A minibinder for an anaerobic ribonucleoside-triphosphate reductase activating protein

We start with an 87-residue helical minibinder set against the anaerobic ribonucleoside-triphosphate reductase activating protein of a Pseudobdellovibrionaceae bacterium. All structures and binding effects here are computed, not measured, and may be mistaken.

Target sequence: MRYSDIKIVLQEVPTEISLAFFITGCPLRCPGCHSVREWNGSIGSELSDKVLENFLQKYQIYISCVLFLGGEWYNETLVKHLKKIKELGFKTALYTGLNKKDVPIEILKNLDYLKYGSYQQQLGGLSSSMTNQNLINVHTNESLNKYFLQGGFDDSAERSANQ

Starting binder: GLEEKIKELEKVLEEAAKKAGFKDEEDYNLALKKAKNILKMIINGVMNLEEFEEMIEEAKKEFNSKRTRIRVSIYEAALEALKELGF

Here is the predicted structure of the unmutated complex.
């Protein structure tokens, strides 16, 4: 498992402050994807257990969650990392292009949050009312899309449709 | 001193959060808590102002709803206060 970038993110998991890992080697290669650079699995650095622990130690008092942007194609490694993150007291999140039913159960059991659904440019992402993507709390199955959509695009367009 | 600057930063954040137009107390509290943690990262040298400014600009690009812009307004107020106080 390799990563191309690491960022503190504020909105991707609306209820958390997350350290996000941008995982390389995505096999889906969705048309119009914003992460085309990350399709090359040979780019980036290896995400070893020690590297993960070092980043978590650096950020431990400032973050509440670790977010994987991809990485489900490394099932066993991802499960090992998710278990370690939970053991260290952080919440876990995954953004995947898979449908929910296709997410491996061992990954899903170790997640607090999941964004699922392939990116489709005509439908847009989580800020689109037409999106096929869903961000959920895995424990409650509650959709968190409301954190992106309320007053999102053009509220007047929706009201015009009702008139 | 530093303690006085920290109190001023927290005051600016709380005033900005009250003015931001939150409709949900949970969302208000989460955004304020996140902003305070960013301030701690900057004060402790874990994040610099350039990194914070980039984070704000990326958040505006990735999520452009009314609700997400309300949260970002607090981070923008924090950035301006940090610059004014010489961080």
């Amino acid at each position: 498992m390799r990563y191309s970038d690491i960022k503190i993110v504020l909105q991707e998991v609306p209820t958390e402050i997350s350290l996000a890992f941008f995982i390389t080697g995505c096999p889906l290669r969705c048309p119009g994807c914003h992460s085309v650079r990350e399709w090359n699995g040979s780019i980036g650095s290896e995400l070893s257990d020690k590297v993960l622990e070092n980043f978590l130690q650096k950020y431990q008092i400032y973050i509440s969650c670790v977010l994987f942007l991809g990485g489900e194609w490394y099932n066993e490694t991802l499960v090992k990392h998710l278990k370690k993150i939970k053991e260290l007291g952080f919440k876990t999140a995954l953004y995947t292009g898979l449908n929910k039913k296709d997410v491996p159960i061992e990954i899903l059991k170790n997640l607090d949050y999941l964004k699922y659904g392939s990116y489709q440019q005509q439908l847009g992402g989580l800020s689109s009312s037409m999106t096929n993507q869903n961000l959920i709390n895995v424990h409650t199955n509650e959709s968190l899309n409301k954190y992106f959509l309320q007053g999102g695009f053009d509220d007047s367009a929706e009201r015009s449709a009702n008139q | 001193g530093l303690e006085e600057k920290i109190k001023e930063l927290e005051k600016v954040l709380e005033e900005a959060a009250k003015k931001a137009g939150f409709k949900d107390e949970e969302d208000y509290n989460l955004a304020l808590k996140k902003a305070k943690n960013i301030l701690k990262m900057i004060i402790n040298g874990v994040m610099n102002l350039e990194e914070f400014e980039e984070m704000i600009e990326e958040a505006k690009k990735e999520f452009n709803s009314k609700r997400t812009r309300i949260r970002v307004s607090i981070y923008e107020a924090a950035l301006e206060a940090l610059k004014e106080l010489g961080f």

The binder's helix 2 lies across the target's Ile8 to Ile17 stretch and reaches target Tyr62. Helix 3 meets target Lys7, Ile8 and Leu10, while the following loop and helix 4 face target Gln11, Tyr147 and Phe148. Each candidate carries replacements made on the template, our best design so far.

1. We begin with Met55Phe/Lys66Thr. Met55, in helix 3, rests on target Ile8 and Leu10; Lys66, in helix 4, grazes target Gln150. In our computational screen, the pair is predicted to weaken binding. Phe55 keeps only Leu10, and Thr66 still just grazes Gln150. A rigid ring may fit less well than methionine, though either replacement could be responsible.

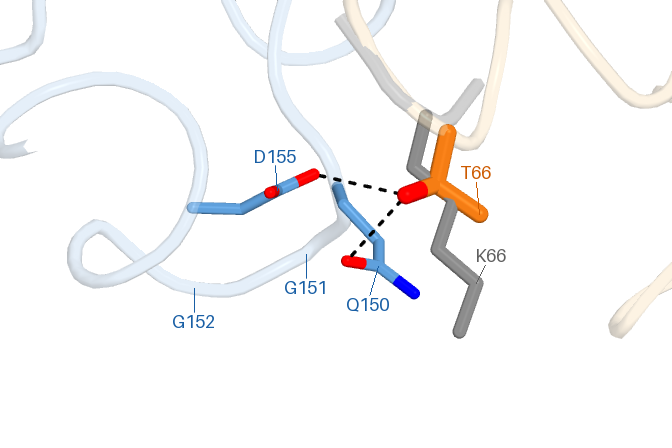
Lys66Thr near target Gln150 and Asp155, with the old side chain gray, the new one orange and target residues blue. Each close-up shows one of several predicted models, with close polar atoms joined by dashes; the text follows the consensus of the predictions, so the two can differ.

2. Next is Asp27Tyr/Glu58Gln. Asp27, in helix 2, has no steady contact, while Glu58, in helix 3, forms a salt bridge with target Lys7. Under these replacements, predicted affinity goes down. Tyr27 reaches target Tyr147 and the Lys146 backbone, but neutral Gln58 lets go of Lys7. The lost charge pair may outweigh the gain.

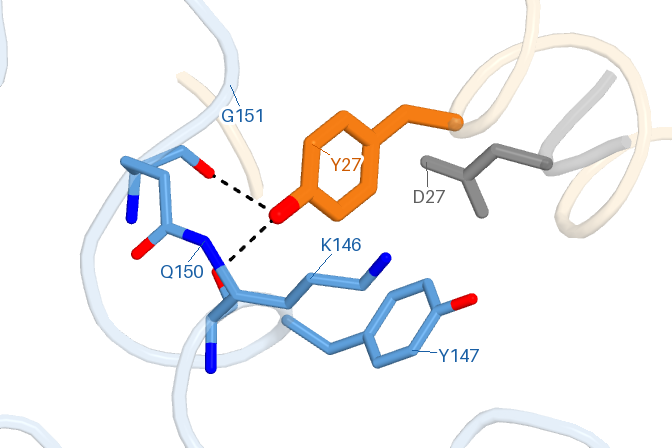
Asp27Tyr near target Lys146 and Tyr147.

3. Ser65, in the loop before helix 4, hydrogen-bonds to the backbone of target Phe148. If Ser65Lys is introduced, binding is expected to weaken. Lysine keeps that bond and leans on Phe148, but binder Phe63, Thr68 and Arg71 lose packing against target Glu12, Phe148 and Tyr147, respectively. The longer chain probably displaces its neighbours.

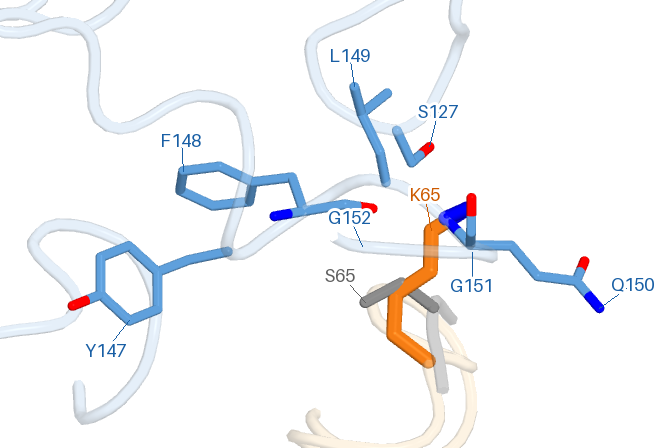
Ser65Lys beside target Tyr147, Phe148 and Gln150.

4. Ser65Glu puts an acid in place of that same backbone-bonding serine. Carrying it, the binder is predicted to bind less well than the template. Glu65 bonds to the target backbone at Gln150 instead, and binder Thr68 and Arg71 again lose their aromatic packing. Since both charges fare poorly, size is the likelier problem.

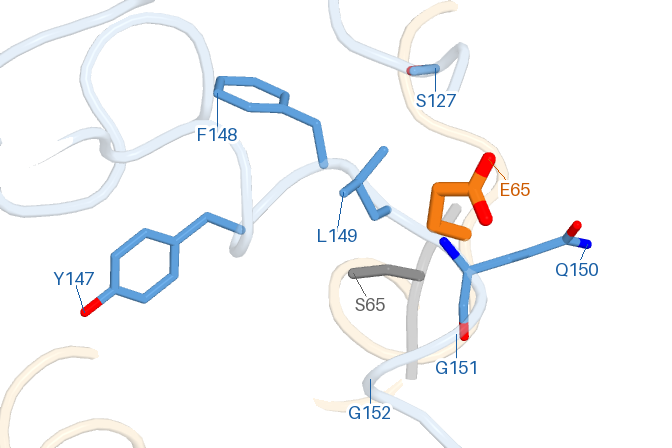
Ser65Glu beside target Phe148 and Gln150.

5. Leu30Ser/Asn37Glu alters helix 2, where Leu30 touches target Thr15, and Asn37 lies on target Ile17 and bonds to the Tyr62 backbone. Once these are made, the modelled grip is looser than the template's. Ser30 falls short of Thr15, and Glu37 keeps only Ile17. Lost packing or the missing amide donor could explain it.

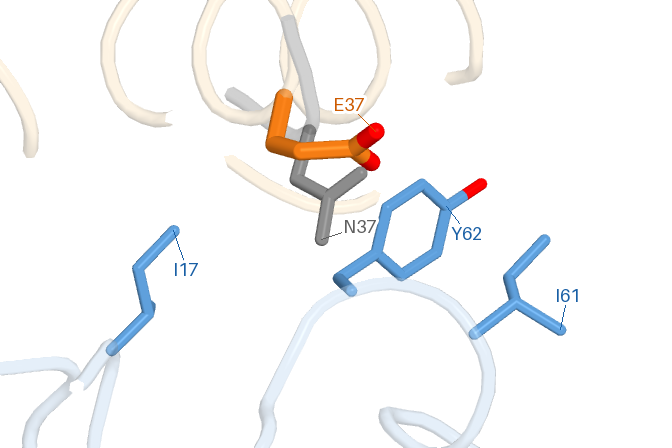
Asn37Glu near target Ile17 and Tyr62.

6. Now consider Asn44Phe/Phe63Ile. Asn44, in helix 2, hydrogen-bonds to target Tyr62; Phe63, in the loop, sits against target Gln11, Glu12 and Phe148. The screen predicts weaker binding. Phe44 merely brushes Tyr62, Ile63 has no lasting contact, and binder Ser65 loses its backbone bond. Both sites give something up, so we cannot apportion the cost.

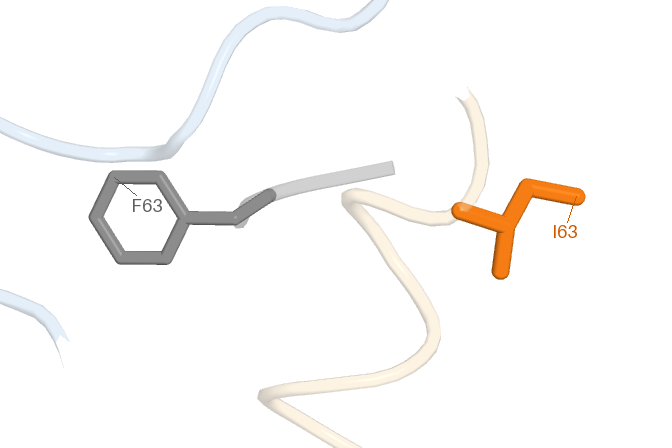
Phe63Ile, with the old binder laid onto the new pose and no target residue near enough to draw.

7. Met55Arg brings a charge to the methionine resting on target Ile8 and Leu10. Under it, predicted affinity holds about steady, and we keep the template. Arg55 lies along target Lys7 and Leu10, despite sharing the lysine's charge. Its long aliphatic stem may stand in for methionine.

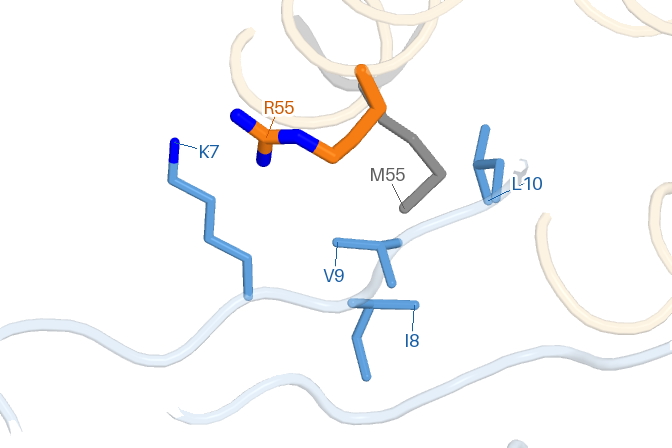
Met55Arg beside target Lys7, Ile8 and Leu10.

8. In Met47Leu/Tyr75Val, the loop methionine touches target Ile8 and the helix 4 tyrosine touches target Leu10. If both are replaced, binding is expected to weaken. Neither new side chain holds a contact, suggesting that hydrophobic residues here also need reach.

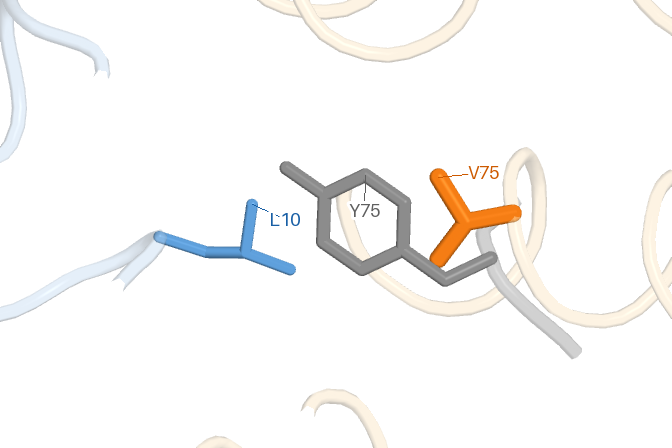
Tyr75Val near target Leu10.

9. Met55Glu/Arg67Phe replaces the methionine on target Ile8 and Leu10, along with a helix 4 arginine that lies on target Tyr147 and bonds to Gln150. Carrying both, the binder improves in predicted binding and becomes the template. The pose shifts: Glu55 meets target Lys7 and Leu10, Phe67 rests on Tyr147, and binder Ser65 and Thr68 gain hydrogen bonds to the Tyr147 backbone and Gln11. An acid near lysine and a ring against tyrosine are both plausible gains, but neither is isolated.

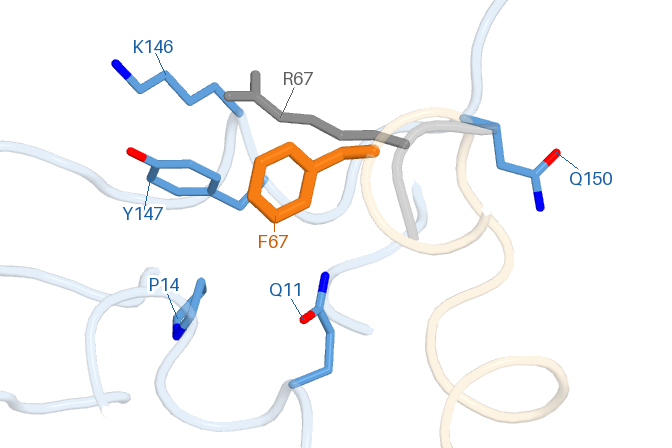
Arg67Phe near target Tyr147 and Gln150.

10. Phe63Gln replaces the loop ring that contacts target Gln11, Glu12 and Phe148. Once it is made, the binder is predicted to grip far more loosely. Gln63 keeps Gln11 and Phe148 but loses Glu12, and binder Thr68 loses its bond to Gln11. A flexible amide probably cannot fill this site as the flat, nonpolar ring does.

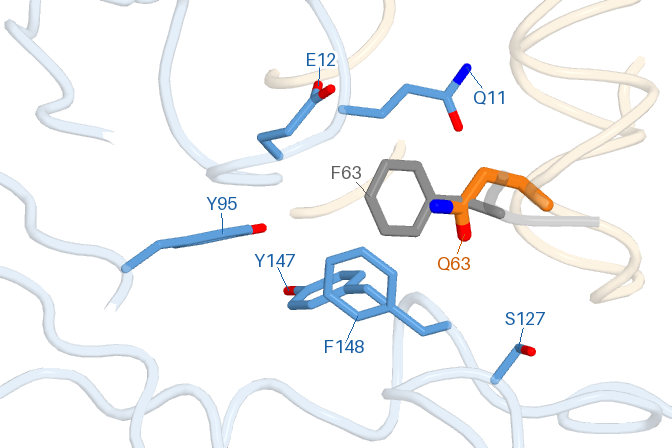
Phe63Gln among target Gln11, Glu12 and Phe148.

11. Glu55Pro changes the helix 3 residue now lying on target Lys7 and Leu10. Our screen predicts weaker binding. Pro55 retains only Leu10, while binder Glu54 picks up a salt bridge to Lys7. Proline has little reach and may strain the helix.

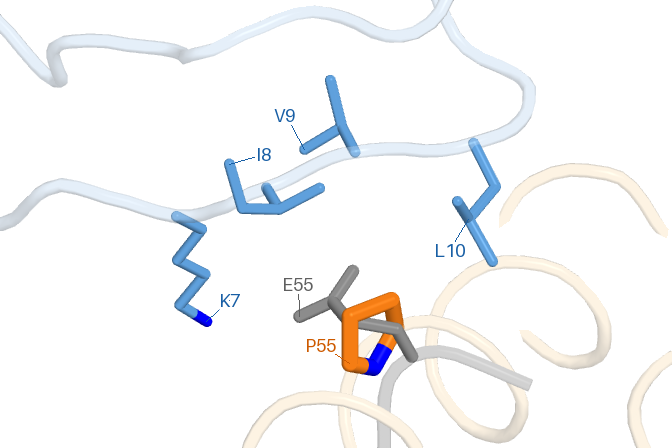
Glu55Pro beside target Lys7 and Leu10.

12. Next comes Lys66Asp. In the current template, this helix 4 lysine touches target Gly151 and forms salt bridges with Asp155 and Glu158. Under the replacement, predicted affinity goes up, giving us a new template. Asp66 gives up those bridges and hydrogen-bonds to the Gly151 backbone. The contacts hardly explain the gain, though aspartate often stabilizes the start of a helix.

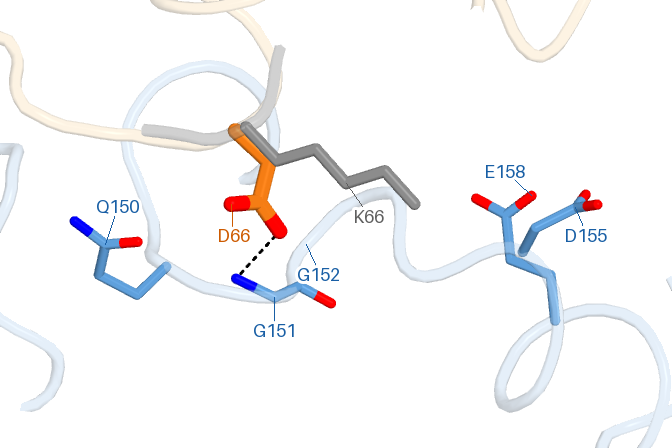
Lys66Asp near target Gly151, Asp155 and Glu158.

13. Phe63Tyr/Asn64His alters the loop, where Phe63 contacts target Gln11, Glu12 and Phe148, and Asn64 makes a backbone hydrogen bond to target Gln150. If these are introduced, modelled binding weakens. Tyr63 loses Glu12, and His64 only skims the surface. The added hydroxyl may fit poorly, or the lost bond may be the cost.

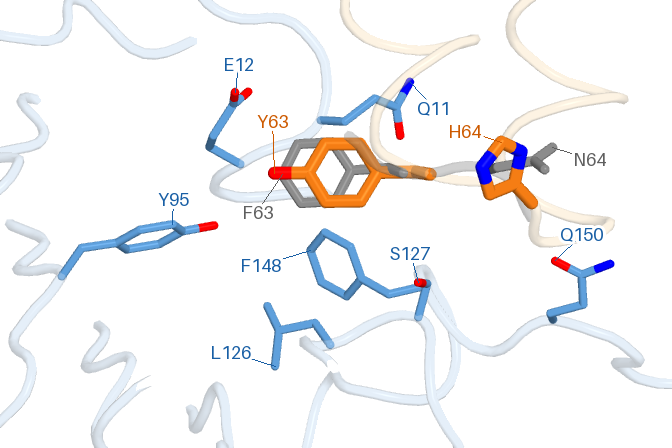
Phe63Tyr/Asn64His near target Gln11, Glu12, Phe148 and Gln150.

14. In Lys33Trp/Glu62Lys, the helix 2 lysine grazes target Ile17 and the helix 3 glutamate makes a backbone hydrogen bond to target Ser127. Carrying the pair, the binder is about unchanged in predicted binding, so the template stays. Trp33 covers target Glu16, Ile17 and Ser64, and Lys62 forms a salt bridge with target Glu12. Polar contacts lost by binder Asn37, Glu55 and Asn64 may cancel these gains.

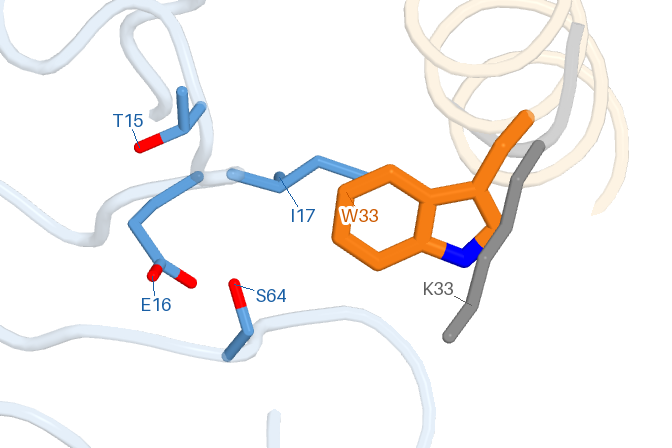
Lys33Trp beside target Glu16, Ile17 and Ser64.

15. Lys23Arg/Ala59Ile changes two marginal contacts: loop residue Lys23 brushes target Phe153 and Asp155, and Ala59, in helix 3, brushes target Leu10 and Gln11. Once both are made, the predicted grip tightens, and this becomes the template. Ile59 settles on Gln11, and binder Ile38 and Glu55 gain packing on target Leu10 and Val9, while Arg23 only grazes target Arg159. Filling space at 59 seems the likelier cause, though it is not tested alone.

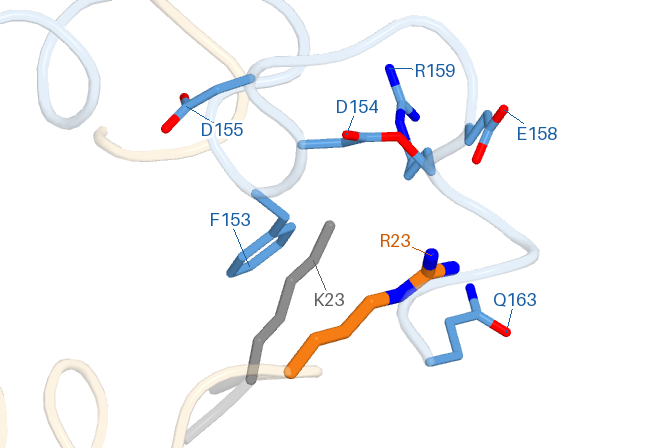
Lys23Arg near target Phe153, Asp155 and Arg159.

16. Now take Phe22Met/Lys34Met. Phe22, in a loop, has no steady contact; Lys34, in helix 2, bonds to the target backbone at Leu10, Pro14 and Glu16, and lies against Glu16 and Ile17. The screen predicts much weaker binding. Met22 stays off the target, and Met34 keeps only Ile17. Losing the amine that ties those backbone groups together probably dominates, though Phe22 could matter to the binder's fold.

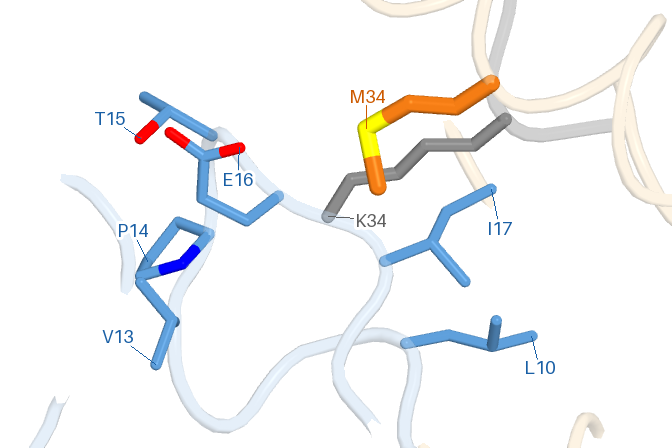
Lys34Met beside target Leu10, Pro14, Glu16 and Ile17.

17. We revisit Lys33Trp/Glu62Lys on the current template, where Lys33 has no steady contact and Glu62 makes its backbone bond to target Ser127. Under the pair, predicted affinity goes up, and we keep it. Trp33 again covers target Glu16, Ile17 and Ser64, while Lys62 keeps only the Ser127 bond. The polar losses of candidate 14 do not appear in this comparison, which may let the added packing count.

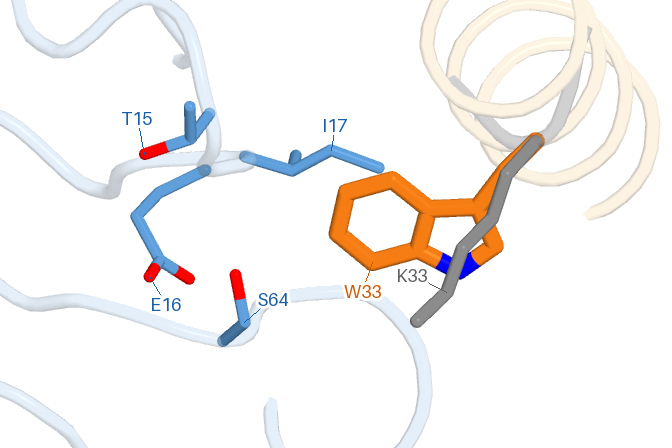
Lys33Trp near target Thr15, Glu16, Ile17 and Ser64.

That candidate is the best overall. It carries Lys23Arg/Lys33Trp/Met55Glu/Ala59Ile/Glu62Lys/Lys66Asp/Arg67Phe and is predicted to bind far better than the start, with a confidently modelled interface.

Final binder: GLEEKIKELEKVLEEAAKKAGFRDEEDYNLALWKAKNILKMIINGVMNLEEFEEEIEEIKKKFNSDFTRIRVSIYEAALEALKELGF

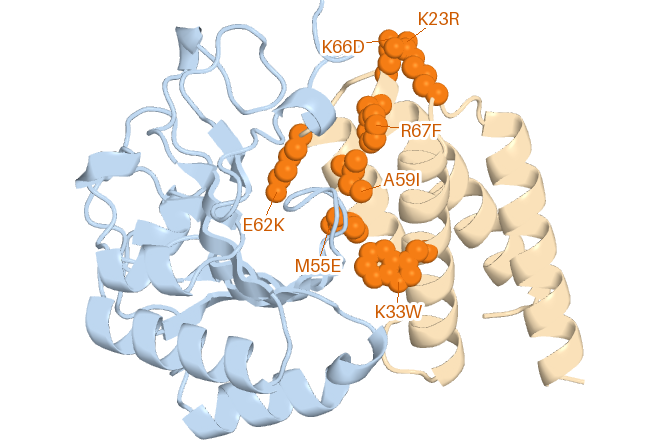
The final complex, with the target pale blue, the binder pale orange and side chains that differ from the start as orange spheres.

So what does this target want? The predictions favor a lysine at binder position 34 to engage the target backbone from Leu10 to Glu16, a phenylalanine at 63 against target Gln11, Glu12 and Phe148, and a small serine at 65. Around these, binder Ile38 and Tyr75 cover target Leu10, while Met41, Asn44 and Val46 hold target Tyr62.

They also favor aspartate at binder position 66 and, as pairs, Glu55 with Phe67, Arg23 with Ile59, and Trp33 with Lys62, the last depending on its background. They argue against long charged side chains at 65, proline at 55, and giving up Phe63 or Lys34, and more tentatively against shortening the residues that reach target Thr15, Ile8 and Leu10. Extra salt bridges alone are no guarantee of better predicted binding.